Biochemist: The target is a YCII-related domain-containing protein: MFVISLNYLVELERVDRAIPAHTAWLEENFADGVFLASGRKIPRTGGIILAAGVDRKELDRRLAADPFQTAGIAEYSVTEFEPSKFKTGLSLN

The starting binder is a nanobody: QVQLVESGGALVQPGGSLRLSCAASGFLFSSHVTRWYRQAPGKEREWVAGMGSNPSATSYEDSVKGRFTISRDDARNTVYLQMNSLKPEDTAVYYCNVDLDRSYWGQGTQVTVSS

Modelled complex:
Amino acid sequence: MFVISLNYLVELERVDRAIPAHTAWLEENFADGVFLASGRKIPRTGGIILAAGVDRKELDRRLAADPFQTAGIAEYSVTEFEPSKFKTGLSLN
Amino acid sequence: QVQLVESGGALVQPGGSLRLSCAASGFLFSSHVTRWYRQAPGKEREWVAGMGSNPSATSYEDSVKGRFTISRDDARNTVYLQMNSLKPEDTAVYYCNVDLDRSYWGQGTQVTVSS
């Protein structure tokens, strides 16, 4: 399982202009079952993505296709962890 | 306590070069995104360049691409902006910025490009 931390390199106005393309990329990876959750950081310095079901090489391939990466909007930091505790049937409303 | 101090601003002729410095205390640049902004007289502050915690992760505003380079010296906890081929429209106060628990800014350094 992976935690992906995005940190914006650019001003929020540039981020906002690219959000529709980034959202489309997110939706593809949610539909594939690879992304489990995503959201904005507080304060809004970037985003978080939770992913599973692939190895690191495949994750990196998917991240390279993010419009935020190809447009130079964000840098990515990836932490892999082995879950030892979790709430069954987690729902985030 | 978080502090950012810009320096290196000067009066230069068009086509000249300057290197700005931003020294930090209270946090490490190697752990955060750092940005340069500038504000010309009578204009809103505008983003110029950004660098991630990975120094290879850089991004630039279109009008400065190829002329400006952001870099970092982790041993000195200092970020730089190398400005080449300076133009009169680059005249501004330059600020470095980091977003931690809130947005932090230095006091700025004046760059004036005039013949």

How does it sit?

Structural biologist: The structures and the effects of substitutions all come from computer prediction, not measurement. Numbering is sequential along each chain.

In the nanobody's CDR1, Val33 rests against target Asn7 and Leu9, and Arg35 hydrogen-bonds to the backbone of target Tyr8. Framework Trp47 bonds to the target's Leu9 backbone and lies against its Val10, Glu11 and Arg14. In CDR2, Ser53 and Asn54 hydrogen-bond to target Glu75, while Ser59 meets target Leu9 and bonds to the backbone of target Gly72.

Biochemist: What does R35Y+G50Q do?

Structural biologist: It ranks far lower, with no reliable pose. Arg35's bond to target Tyr8 is given up, and Gly50, which grazes target Leu9, gains a side chain. Crowding is plausible, but either substitution could be responsible.

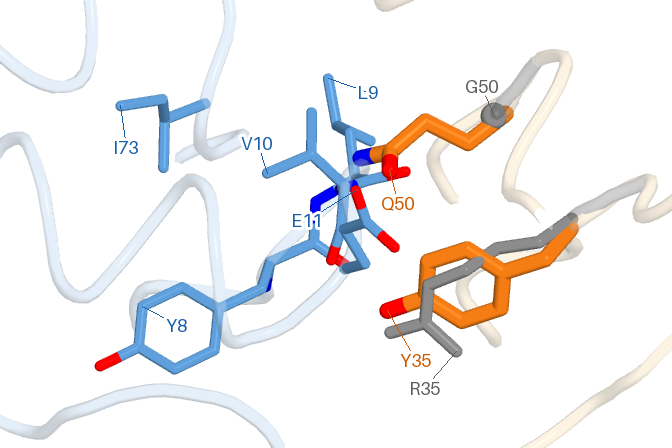
R35Y+G50Q overlaid on the parent's pose near target Tyr8 and Leu9, with old side chains gray, new ones orange and target residues blue. These views use one predicted model apiece and draw its polar contacts as dashes; the text counts only contacts that most of the models share.

Biochemist: And R35H+G52D?

Structural biologist: The modelled interaction gets much weaker, and the placement is uncertain. Histidine may be too short to replace arginine's backbone bond, while aspartate puts a negative charge near target Glu75.

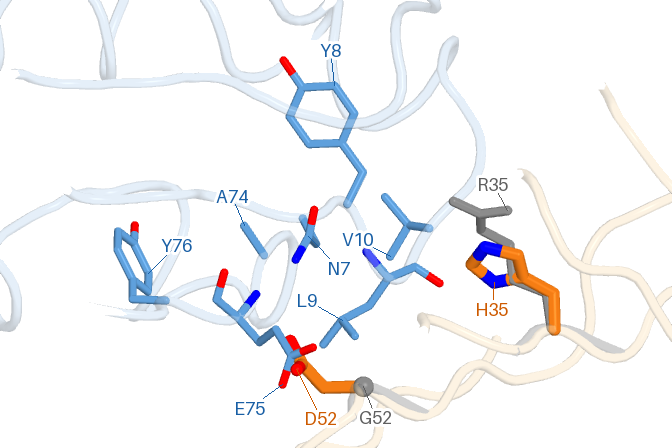
R35H+G52D overlaid on the parent's pose near target Tyr8 and Glu75.

Biochemist: What about G50E+T58S?

Structural biologist: It is predicted to be very harmful. Both original residues brush target Leu9, and the design has no dependable pose. A charged glutamate may suit that hydrophobic neighbour poorly.

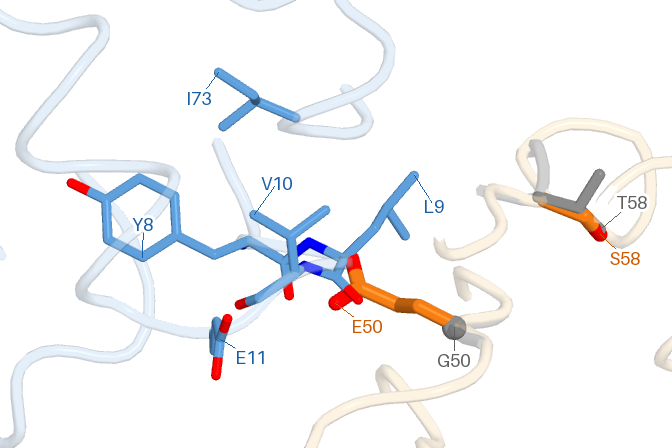
G50E+T58S overlaid on the parent's pose near target Leu9 and Val10.

Biochemist: What happens with R35K?

Structural biologist: Predicted affinity is higher, and this becomes the parent. Where arginine bonds to the backbone of target Tyr8, lysine bonds to that of target Val10 and lies against Leu9 and Val10. Its flexible chain probably fits this hydrophobic loop while still offering a donor to a backbone carbonyl.

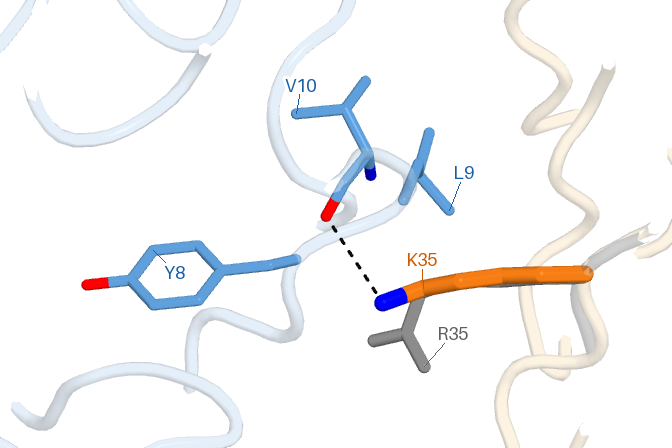
R35K beside target Tyr8, Leu9 and Val10.

Biochemist: And L100V, in CDR3?

Structural biologist: That ranks lower. Leucine just reaches target Pro43, whereas the shorter valine makes no lasting contact, so reach may matter here.

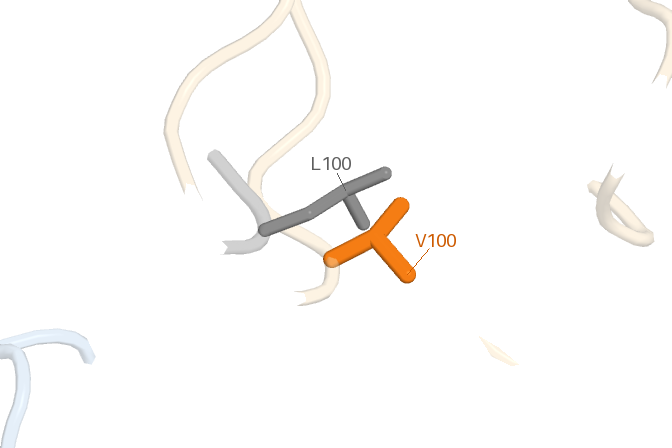
Close-up of L100V.

Biochemist: How does V33Q+G52I+S53D+D99E fare?

Structural biologist: It is predicted to destabilize the complex greatly, leaving no trustworthy pose. Val33's hydrophobic contact with target Leu9 is exchanged for a polar group, and Ser53, a partner of target Glu75, becomes an acid that could repel it. The four effects cannot be separated.

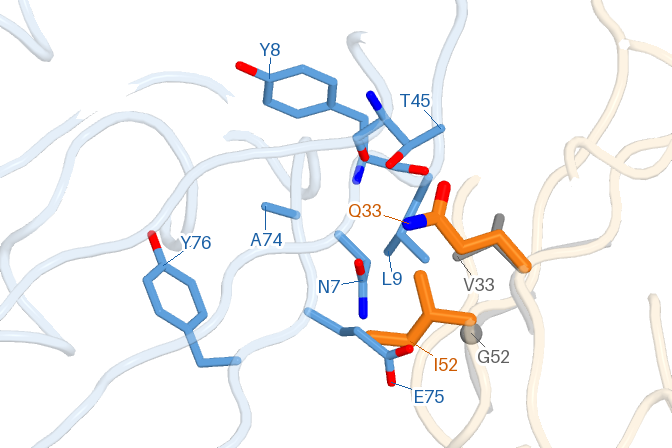
V33Q+G52I overlaid on the parent's pose near target Leu9 and Glu75.

Biochemist: And M51S+S53R+S59R+D99N?

Structural biologist: It ranks far below the parent and cannot be placed reliably. The two serines bond to target Glu75 and Gly72 at close range, where arginines may be too large.

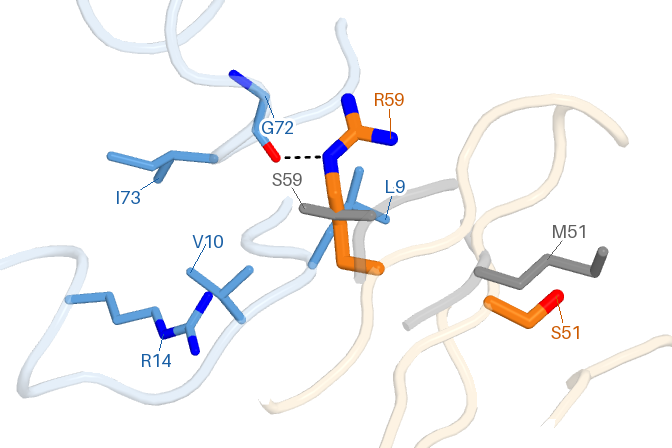
S59R+M51S near target Leu9 and Gly72.

Biochemist: What of K35N+G52R+S53R+D99W?

Structural biologist: Predicted affinity is much lower. The lysine that engages target Val10 is gone, and three bulky side chains arrive. With no credible pose the cause is unclear, but positive charge near target Glu75 does not rescue the design.

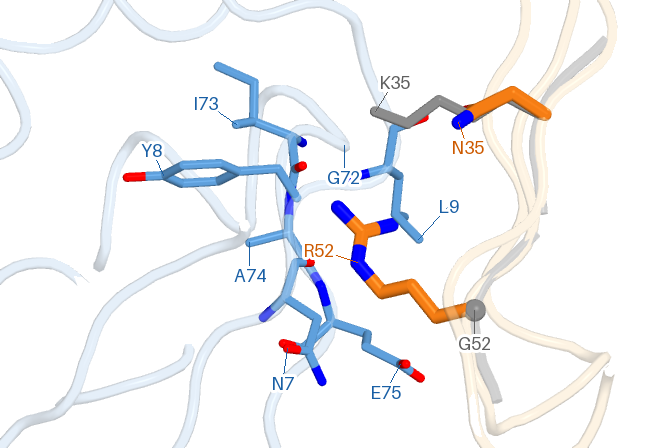
G52R+K35N overlaid on the parent's pose near target Leu9 and Glu75.

Biochemist: What does V33I+A57P give?

Structural biologist: A far weaker modelled interaction, with no settled pose. In the parent, Val33 sits against target Leu9 and Ala57 against target Glu75. Isoleucine might overfill its space, or proline might distort CDR2.

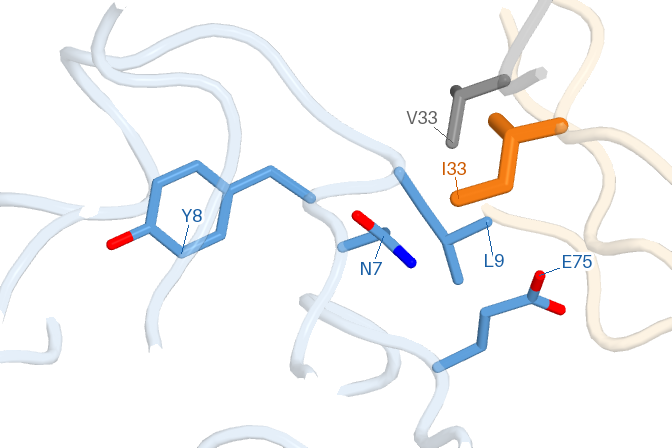
V33I beside target Asn7, Tyr8 and Leu9.

Biochemist: And V33I+K35Y?

Structural biologist: This is also predicted to be very harmful, and its placement is unreliable. Both positions adjoin target Leu9, and tyrosine is unlikely to reproduce lysine's bond to target Val10. Each substitution has appeared in another poor design, though never alone.

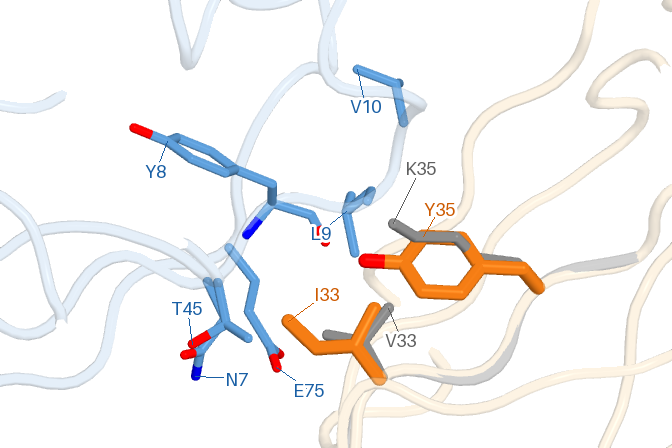
V33I+K35Y overlaid on the parent's pose near target Leu9 and Val10.

Biochemist: What about D99S?

Structural biologist: The modelled interaction gets weaker. Aspartate and serine both only skim target Thr45, so the contacts do not explain it.

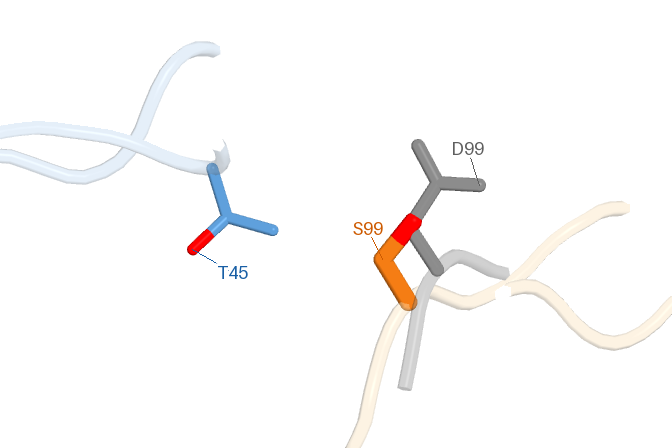
D99S beside target Thr45.

Biochemist: How about G52H+T58V?

Structural biologist: It ranks much lower and has no convincing pose. Gly52 lies close to target Leu9 and Glu75, perhaps leaving no room for a ring, although the change at binder position 58, also by Leu9, could contribute.

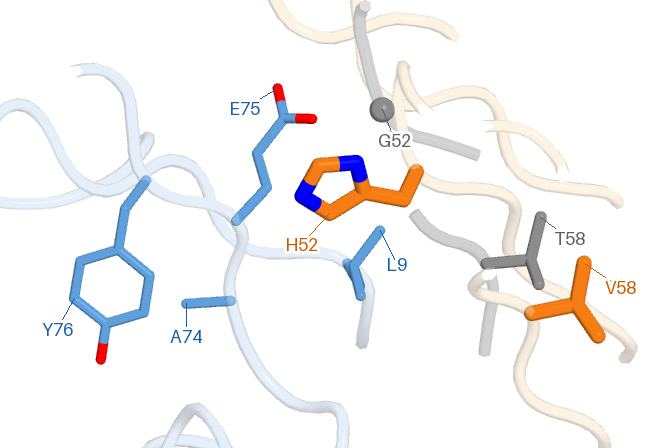
G52H+T58V near target Leu9 and Glu75.

Biochemist: And S31N+M51V?

Structural biologist: The pair is predicted to be helpful and is carried forward. Binder position 31 makes no persistent contact either way, and position 51 still grazes target Leu9. The binder's Ala57 now rests against Leu9 too, suggesting a small shift in CDR2, but neither substitution can take sole credit.

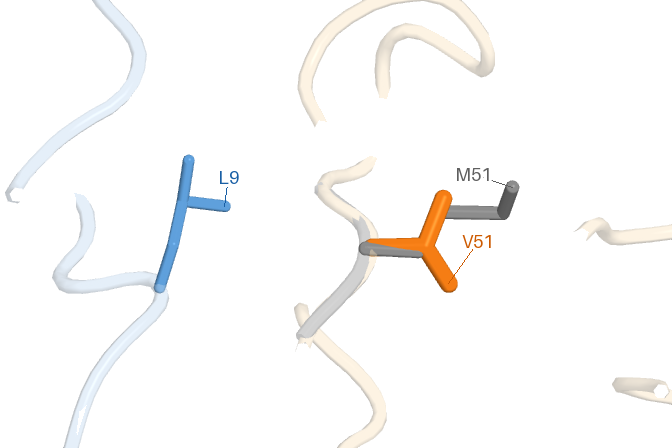
M51V beside target Leu9.

Biochemist: What does S53R+T58S+S59I+D101S do?

Structural biologist: It is predicted to destabilize the complex substantially. Arg53 keeps its backbone bond to target Glu75 and reaches target Ser77, but lacks serine's side-chain bond to Glu75. Ile59 lies against target Leu9, Val10 and Gly72 without bonding to Gly72. Ser58 loses a faint contact with target Leu9, and Ser101 still brushes target Pro43.

Elsewhere, Trp47 loses its bond to target Leu9, and Val33 and Ala57 lose their packing against target Tyr8 and Leu9, respectively. The added contacts apparently cannot make up for these losses.

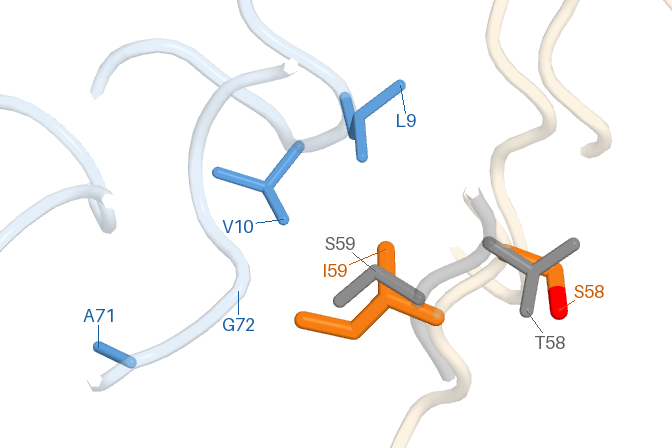
S59I+T58S near target Leu9, Val10 and Gly72.

Biochemist: And L100R?

Structural biologist: Predicted affinity is lower. Arginine keeps the faint contact with target Pro43 and adds one with target Thr45, which leaves the drop unexplained.

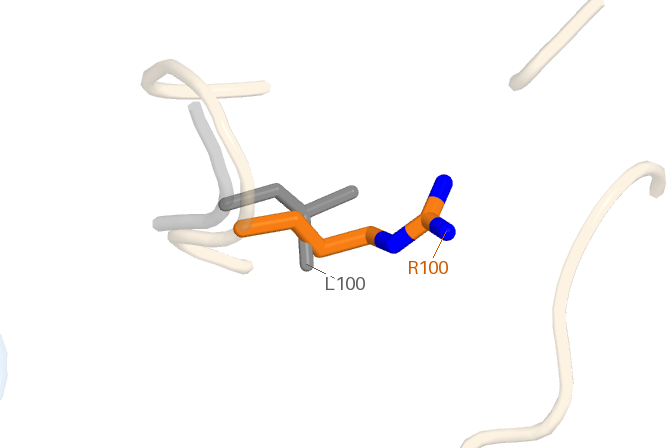
Close-up of L100R.

Biochemist: What about F29L+H32Y+V51I+L100R?

Structural biologist: The modelled interaction gets stronger, making this the parent. Binder positions 29 and 32 have no regular target contact before or after, Ile51 still skims target Leu9, and Arg100 brushes target Pro43 and Thr45. Ala57 even loses its packing against target Leu9. Since L100R alone is unfavourable, the other substitutions presumably offset it or alter its setting, perhaps through loop shape.

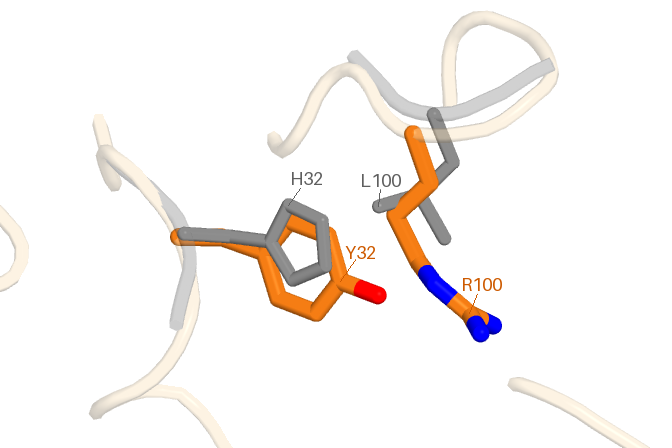
Close-up of L100R+H32Y.

Biochemist: And S53Q+R100P?

Structural biologist: That ranks far lower. Gln53 keeps only the backbone bond to target Glu75, and Pro100 no longer reaches the target consistently. Binder Tyr60 gains a backbone bond to target Arg14, but Val33 loses its packing against target Tyr8. The missing serine hydroxyl or a constrained CDR3 could be the cause.

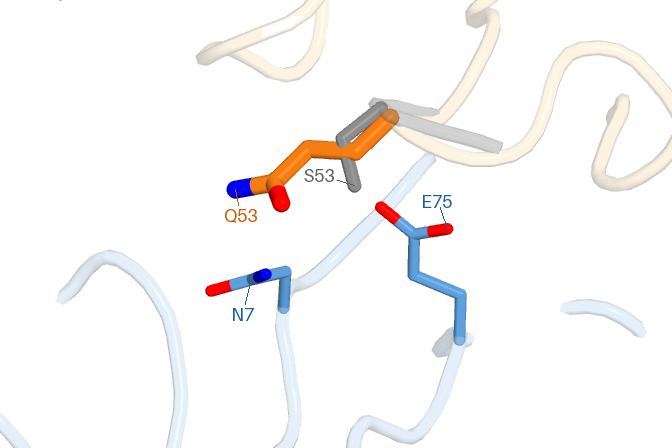
S53Q beside target Asn7 and Glu75.

Biochemist: What does G50L do?

Structural biologist: It is predicted to be very harmful, and no reliable pose remains. Gly50 lies just against target Leu9. Designs with glutamine or glutamate there fare similarly, so lack of space is a likelier explanation than polarity.

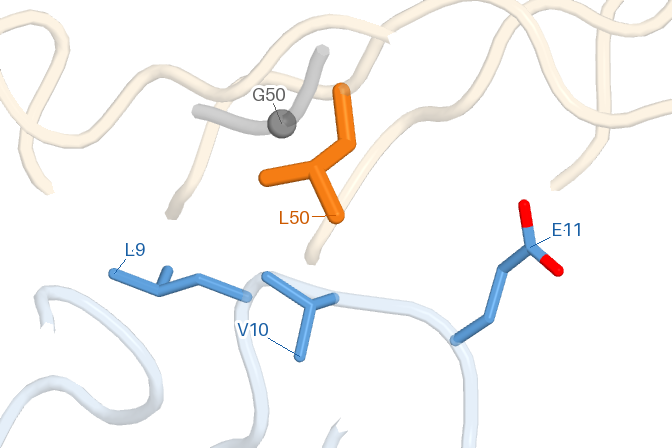
G50L near target Leu9, Val10 and Glu11.

Biochemist: Which design is best overall?

Structural biologist: The one carrying F29L+S31N+H32Y+R35K+M51I+L100R relative to the start. It ranks far higher than the starting design, with moderate confidence in its predicted interface.

Its sequence is: QVQLVESGGALVQPGGSLRLSCAASGFLLSNYVTKWYRQAPGKEREWVAGIGSNPSATSYEDSVKGRFTISRDDARNTVYLQMNSLKPEDTAVYYCNVDRDRSYWGQGTQVTVSS

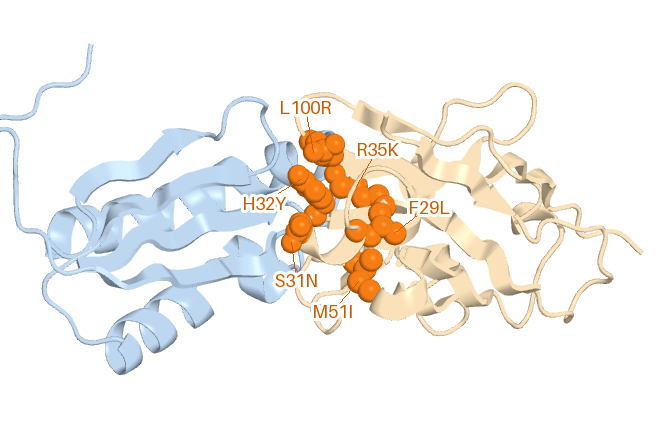
The whole final complex, with the target pale blue, the binder pale orange and side chains that differ from the start as orange spheres.

Biochemist: So what does this target want from a binder?

Structural biologist: The predictions favor a close fit around target Leu9 and Val10, secured by hydrogen bonds to the target's backbone. On the binder, that means a compact hydrophobic Val33, a flexible Lys35 bonding to target Val10, an aromatic Trp47 bonding to target Leu9, and a small polar Ser59 bonding to target Gly72. Target Glu75 is held by the binder's Ser53 hydroxyl and the backbone of Ser53 and Asn54.

They also favor keeping glycine at binder position 50, and probably at 52, although that position changes only alongside others. Designs that replace Ser53 or Ser59 with larger residues rank poorly, even when the charge looks complementary. At the binder's edge, Asp99 is preferred to serine, and position 100 is better not shortened to valine. Changes with little direct contact can help in combination, but the predictions argue against adding bulk at the centre of the interface.